Scientist: The target is Coenzyme Q-binding protein COQ10 START domain-containing protein.

Target sequence: MAITVSIELNRELEIPGGYDEVFDLLADVPRSASHFPKVHKLTDLGENAYRWEMEKVGVDKHAIQSVYACKYHSDKDAGRITWEPVKGEGNGVVSGSWTIKSRGDNATAVKFQTSAELTVPLPSLLKLAISPVIKHEFNSLVDTYMNNLKKAF

Starting minibinder: DEEEELKKKKEELLELLETVKKALKKALREFADKNGDENVDEYLKMLDEMFEKFKDKIRESDDDKEDLSDLFFVPILAMLSKFLDLIEEIDDDQ

This is the structural model for those sequences.
């Protein structure tokens, strides 16, 4: 009695900040996460792994909450940050990357890529109704995240 | 400019609401047929009316874009919760 929703998205943007400042913000997971909307709790698991607990949405016994953990790897010389799932840390499996390139003293190009699978405790007959809602919400959260990152510089 | 972006977001949400409504009505028809429930037409009419009320709220909003998401996501989950309660009642009668 569960629905799995798969989401893949990509975003490209130019941040009005220098390469070092942008990279350091994105590589600092708690600092980067402070720009992501609707994060209820971020837990440091050690070894640069973090569990994300998003705000619960819904009513009564049918509330939905996204919970997932990722281990992060940074390579500043390559301009790359990646994350891979940590097992057993919730109902989500999330991976992705930042690709970060300088565009001058006060401009940095970034590419955001993420893949996510979220399993929610709803019967399969609701898959066609809930999947587009979850996908829309995730895209909206990421759009806000991108806007907040731009505003931070 | 902001007026045009708001109009575009409203259109996107109205289309998404229609998609959700159609999916729920299809699920309800299939479930009711499987269980021989004769009240399905009443439930379908209730869904139509509820979704029209949500669409009207989206159309009438002149607030910023963040309020539109709250007008959409939370009520949809509430309707899904009520739909599941209904399904549970029908299943229990068997």
């Amino acid at each position: 009695m569960a629905i799995t929703v798969s989401i893949e998205l990509n975003r490209e943007l130019e941040i009005p900040g220098g390469y070092d400042e942008v990279f350091d913000l994105l590589a600092d997971v708690p600092r980067s996460a402070s720009h992501f909307p609707k994060v209820h709790k971020l837990t440091d698991l050690g070894e640069n792994a973090y569990r994300w607990e998003m705000e619960k949405v819904g009513v009564d016994k049918h509330a939905i909450q996204s919970v997932y953990a990722c281990k992060y790897h940074s390579d500043k010389d390559a301009g790359r940050i990646t994350w891979e799932p940590v097992k057993g840390e919730g109902n989500g499996v999330v991976s992705g990357s930042w690709t970060i390139k300088s565009r001058g003293d006060n401009a940095t190009a970034v590419k955001f890529q993420t893949s996510a699978e979220l399993t929610v405790p709803l019967p399969s007959l609701l898959k066609l109704a809930i999947s587009p809602v979850i996908k829309h919400e995730f895209n909206s959260l990421v759009d806000t995240y991108m806007n907040n990152l731009k505003k931070a510089f | 400019d902001e007026e045009e972006e708001l109009k575009k977001k409203k259109e996107e949400l109205l289309e998404l609401l229609e998609t959700v409504k159609k999916a729920l009505k299809k699920a309800l028809r299939e479930f009711a047929d499987k269980n021989g429930d004769e009240n399905v037409d009443e439930y379908l009419k209730m869904l139509d009316e509820m979704f029209e009320k949500f669409k009207d709220k989206i159309r009438e909003s002149d607030d910023d874009k963040e309020d539109l998401s709250d007008l959409f996501f939370v009520p949809i989950l509430a309707m899904l919760s009520k739909f599941l309660d209904l399904i549970e009642e029908i299943d229990d009668d068997q």

Colleague: All structures and binding outcomes here are computed predictions, not measurements.

Scientist: How does the first trial, L16V+F72Y+F73Y+D85E in the binder, fare?

Colleague: It is far inferior to the start by the score, so the start remains the working design. Originally, binder Leu16 rests on target Pro132 and His136, both phenylalanines touch target Val133, and binder Asp85 forms a salt bridge with target Lys61. The variant cannot be placed reliably. Burying the tyrosine hydroxyls may be costly, but no swap is tested separately.

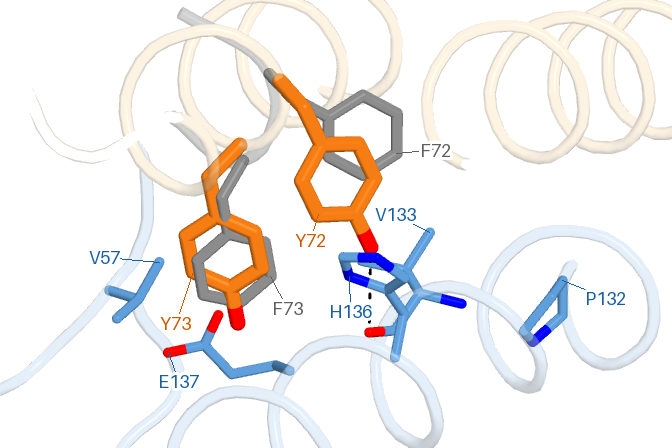
F73Y and F72Y near target Val57, Val133, His136 and Glu137, with old side chains gray, new ones orange and target residues blue. In every panel, a dashed line is a polar contact in that particular model; a bond that most other predictions lack is treated as absent in the text.

Scientist: What about L84I, in helix 3?

Colleague: It is about level by the score and is not kept. Like leucine, isoleucine lies against target His62, Pro123 and Leu126, and it adds Leu122. Other contacts come and go, with no clear net benefit. This spot seems to accept either hydrophobic shape.

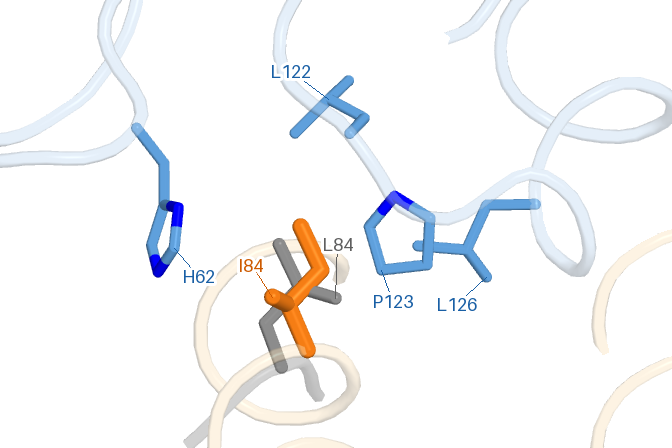
L84I beside target His62, Leu122, Pro123 and Leu126.

Scientist: And S69I, earlier in that helix?

Colleague: By the score it is far inferior. Serine only grazes target Ser140, and isoleucine only grazes target Glu137, so these contacts don't explain the drop. A small polar side chain may simply suit this edge of the interface.

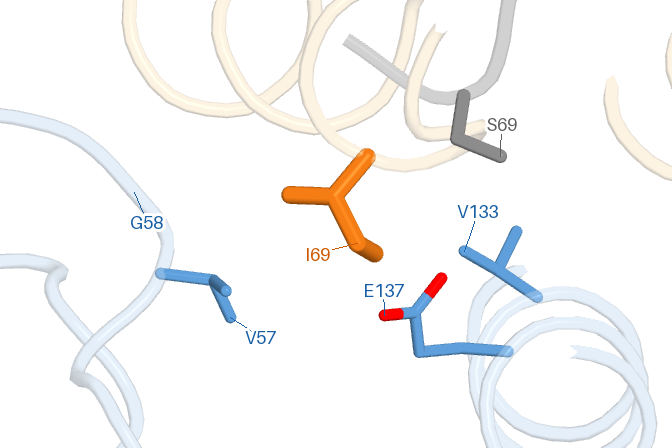
S69I near target Val57, Gly58, Val133 and Glu137, with the old binder laid onto the new pose.

Scientist: What does L16T do in helix 1?

Colleague: That swap is inferior by the score. Threonine keeps target Pro132 but loses His136, which binder Leu13 now touches. The shorter, more polar side chain probably covers those two target rings less well than leucine.

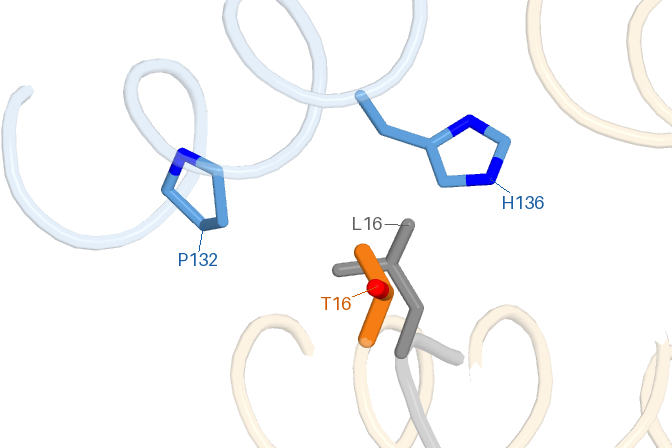
L16T with target Pro132 and His136.

Scientist: How does L77F+A78E+L84I+I87L compare?

Colleague: It is superior by the score and becomes the working design. Binder Phe77 keeps leucine's contacts with target Val57 and Gly58 and also reaches Ile64, Ile130 and Val133, spanning the target's loop and helix. Binder Glu78 leans on target Val59, which alanine hardly reached, and binder Leu87 takes over target Leu125 from binder Phe83. The ring's wider hydrophobic reach is a plausible cause, but only L84I has been tried alone, and it made little difference.

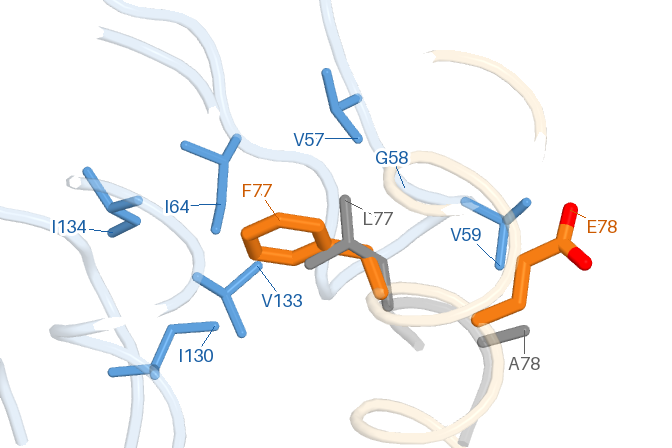
L77F and A78E among target Val57, Gly58, Val59, Ile64, Ile130 and Val133.

Scientist: What comes of L24Y+F73L+F77D+L80Y?

Colleague: This trial is far inferior to the new working design by the score, and its pose is uncertain. Before the swaps, binder Leu24 meets target Ala129, binder Leu80 meets target Ile130, and both phenylalanines cover target Val57 and Val133. Aspartate would bring a charge into that oily patch, a likely penalty, though the other swaps could also contribute.

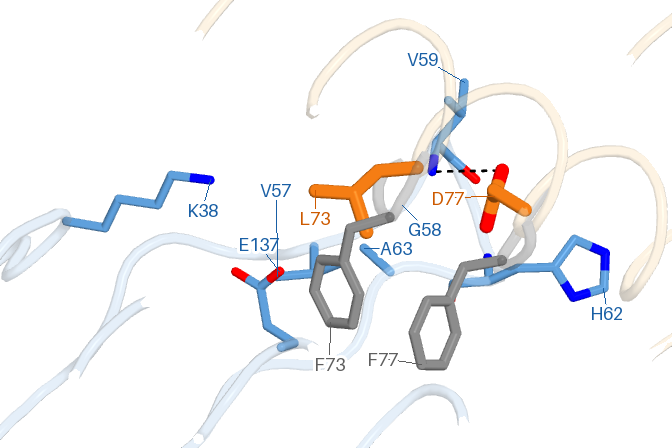
F77D and F73L near target Lys38, Val57, Gly58, His62 and Glu137.

Scientist: And V20W+A23W+F73R+V74N?

Colleague: The result is far inferior by the score, with no dependable model of the complex. In the working design, binder Ala23 sits against target Leu128 and Ala129, and binder Val20 brushes target Ala129 and Val133, so tryptophans may crowd that helix. Arginine also replaces the ring at binder position 73 with a charge. Binder Val74 has no steady contact to lose.

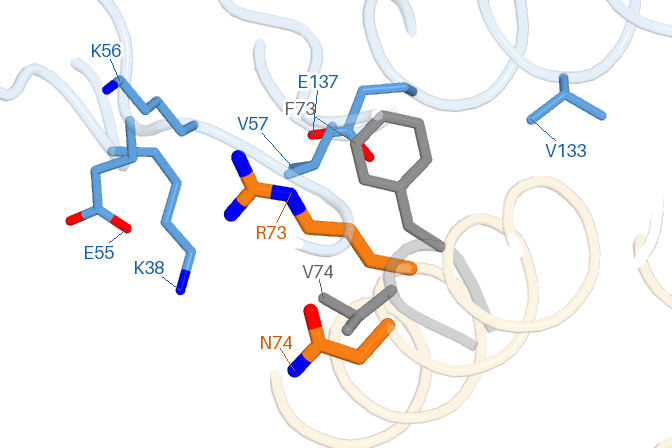
F73R and V74N near target Lys38, Glu55, Val57, Val133 and Glu137.

Scientist: What happens with L80F, in helix 3?

Colleague: It is superior by the score and is carried forward. Leucine rests on target Ile130, whereas phenylalanine covers Ala129, Ile130 and Val133, although binder Phe77 gives up target Ile130. As a lone swap, it earns the credit, probably because a broad ring covers more of the target helix's nonpolar face.

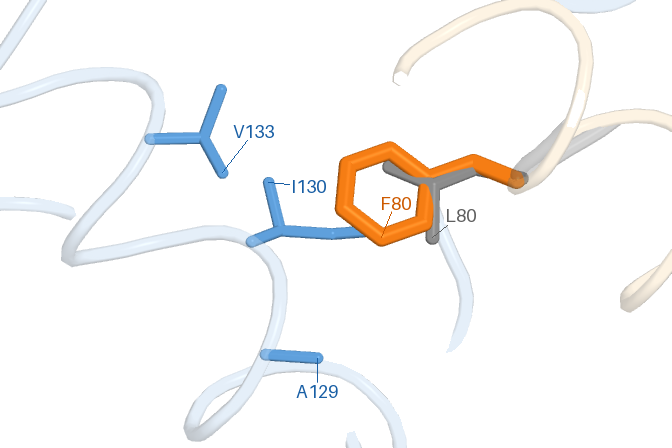
L80F against target Ala129, Ile130 and Val133.

Scientist: How about L16F+F72Y+I76E+I84L?

Colleague: By the score, that set is far inferior, and no trustworthy pose emerges. Binder Ile76 had been lying on target Val133, where a glutamate could be stranded without water or a partner charge. The swaps at 16 and 72 add bulk beside the same target helix. I84L restores a residue that was about equivalent earlier, making it a less likely cause.

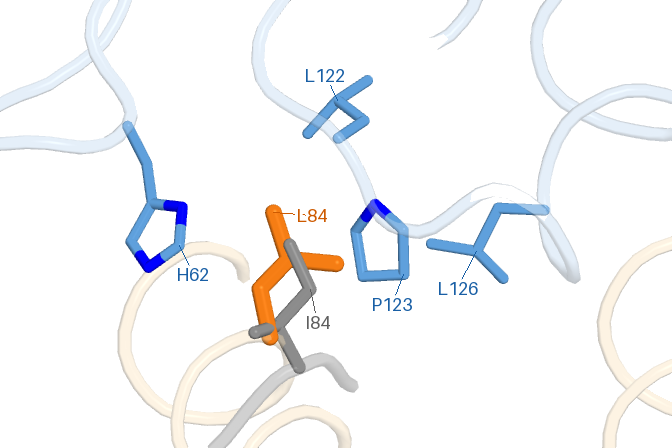
I84L beside target His62, Leu122, Pro123 and Leu126.

Scientist: What does F73W give?

Colleague: It is inferior by the score, so binder Phe73 stays. Tryptophan retains target Val133 and Glu137 and adds Val57, while binder Asp85 gains a salt bridge to target Lys61. Those gains don't account for the outcome. The larger ring may fit awkwardly, and extra contacts need not mean stronger predicted binding.

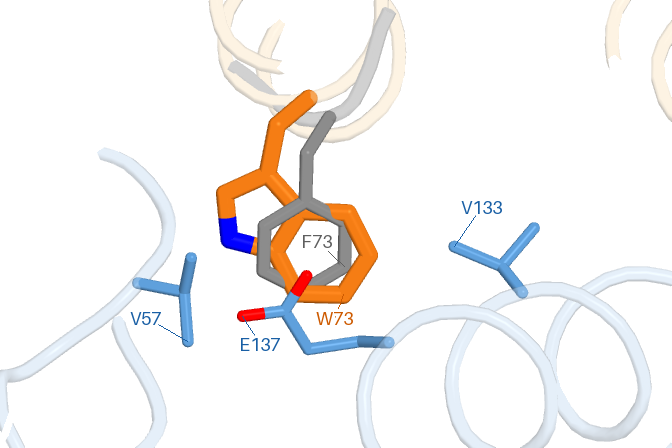
F73W with target Val57, Val133 and Glu137.

Scientist: And the trial with L16E+T19I+F77Q+I84V?

Colleague: It comes out far inferior by the score, with its placement unresolved. Glutamate replaces the leucine on target Pro132 and His136, and glutamine replaces the ring on target Val57, Gly58, Ile64 and Val133. Both make hydrophobic contacts polar, which may be the trouble. Valine also shortens the side chain facing target Leu126, while binder Thr19 had only skimmed target Pro132.

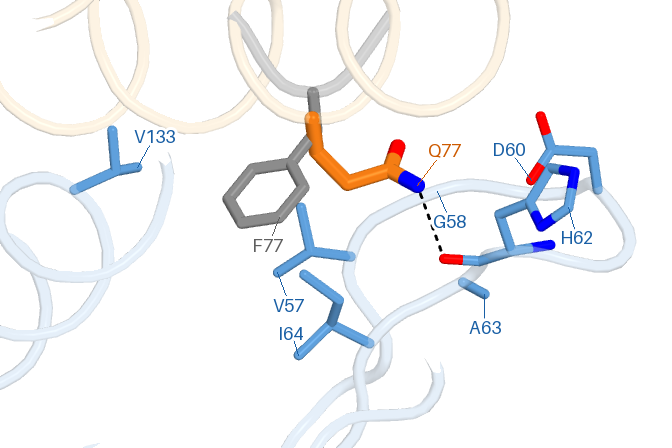
F77Q among target Val57, Gly58, His62, Ile64 and Val133.

Scientist: Where does K9R+L16F+S81K+F83M land?

Colleague: It is far inferior by the score, and its new contacts cannot be trusted. Binder Ser81 had sat against target His62, and binder Phe83 against target Leu126, while binder Lys9 had no stable partner. A long, charged lysine may not fit where serine does. Phenylalanine at binder position 16 again appears in a losing group, without being isolated.

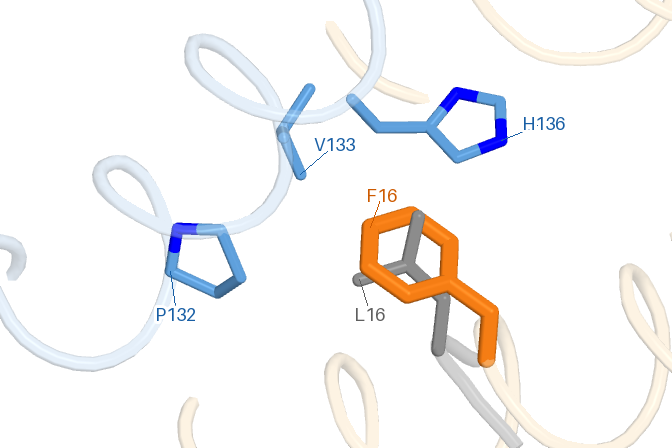
L16F near target Pro132, Val133 and His136.

Scientist: What about L13F+L16K+S69N+I84L?

Colleague: This variant is far inferior by the score and finds no convincing pose. Binder Leu13 and Ser69 previously made only glancing contact with target His136 and Ser140, respectively. Lysine puts a charge where binder Leu16 covered target Pro132 and His136. Positions 16 and 69 were each sensitive to a single swap, so either could matter here.

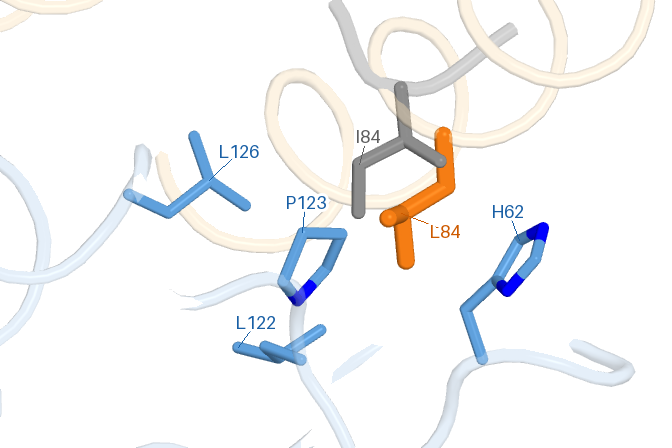
I84L with target His62, Leu122, Pro123 and Leu126.

Scientist: How does F80G fare?

Colleague: By the score it is far inferior, with no reliable bound arrangement. Glycine removes the whole side chain that covered target Ala129, Ile130 and Val133, and it tends to destabilize helices. Lost packing, a looser helix 3 or both could be responsible.

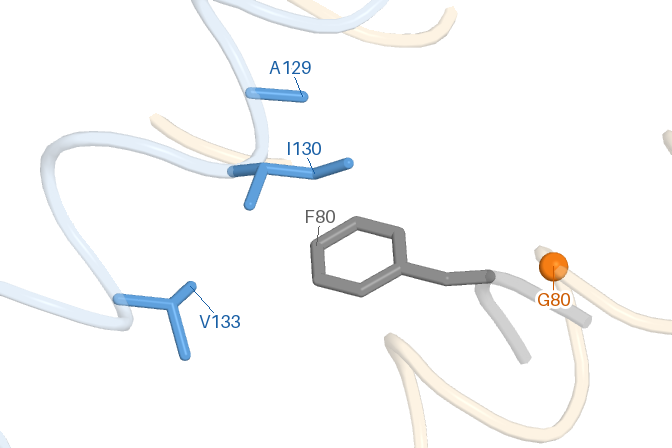
F80G near target Ala129, Ile130 and Val133, with the variant laid onto the earlier design's pose.

Scientist: And A23M+L24M+A27K+F72M?

Colleague: The combination is far inferior by the score, and how it would sit is unclear. Binder Ala23, Leu24 and Ala27 line helix 1 where it meets target Leu125, Leu128 and Ala129, while binder Phe72 lightly touches target Val133. The alanines may allow a close approach that longer side chains block, though the grouped swaps leave that unproven.

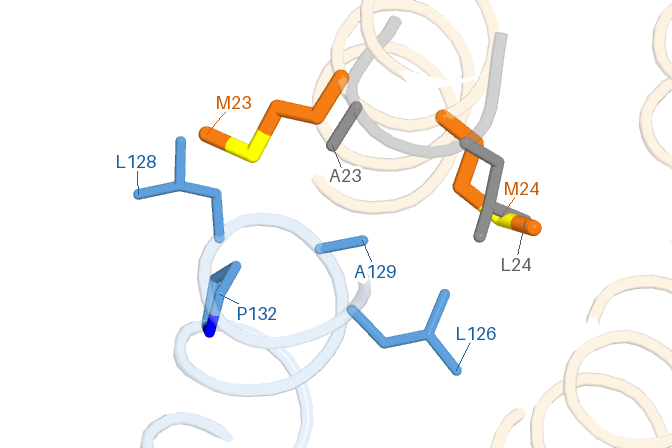
A23M and L24M near target Leu126, Leu128, Ala129 and Pro132.

Scientist: What does D1S+L16I+V74R+I76S do?

Colleague: It is superior by the score and becomes the working design. Where valine had no lasting contact, binder Arg74 forms a salt bridge with target Glu55 and lies against Val57, suiting its charged tip and long stem. Binder Ile16 keeps target Pro132 and His136, binder Ser76 still touches target Val133, and binder position 1 has no steady contact either way.

Elsewhere, binder Val20, Phe72 and Phe77 gain target Ala129, His136 and Ile134, respectively. Binder Phe77 loses target Gly58, and binder Asp70 loses its salt bridge to target Lys38. Arginine is an appealing explanation, but its share cannot be separated.

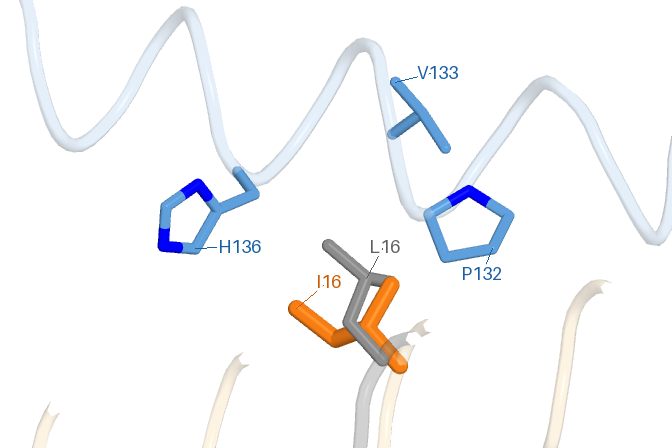
L16I beside target Pro132, Val133 and His136.

Scientist: Which design is best overall?

Colleague: This one, which is far superior to the start by the score and has a confidently predicted interface. It carries D1S+L16I+V74R+I76S+L77F+A78E+L80F+L84I+I87L.

Final sequence: SEEEELKKKKEELLEILETVKKALKKALREFADKNGDENVDEYLKMLDEMFEKFKDKIRESDDDKEDLSDLFFRPSFEMFSKFIDLLEEIDDDQ

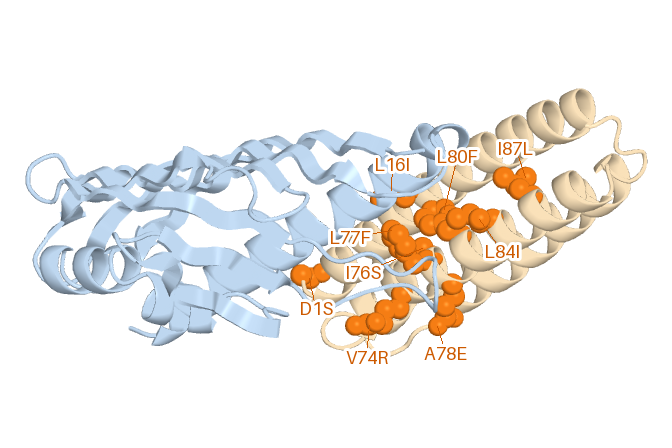
The whole final complex, with the target pale blue, the binder pale orange and side chains that differ from the start as orange spheres.

Scientist: So what does this target want from a binder?

Colleague: The predictions favor phenylalanines at binder positions 73, 77 and 80, covering target Val57, Ile64 and the helix around Val133. Single swaps support 73 and 80, while the case for 77 comes from grouped swaps. Around that core, they favor leucine or isoleucine at binder 16, against target Pro132 and His136, and at binder 84, against target His62, Pro123 and Leu126. Binder Phe83 and Leu87 extend this hydrophobic surface.

The best model also pairs opposite charges, binder Arg74 with target Glu55 and binder Glu88 with target Lys61, and keeps small residues at binder 23, 27, 69 and 81, with Ser69 hydrogen bonding to target Lys38.

On the binder, the predictions argue directly against threonine at 16, isoleucine at 69, tryptophan at 73 and glycine at 80. Less directly, they disfavor charges at 16, 73, 76 and 77, and added bulk where helix 1 runs close to the target.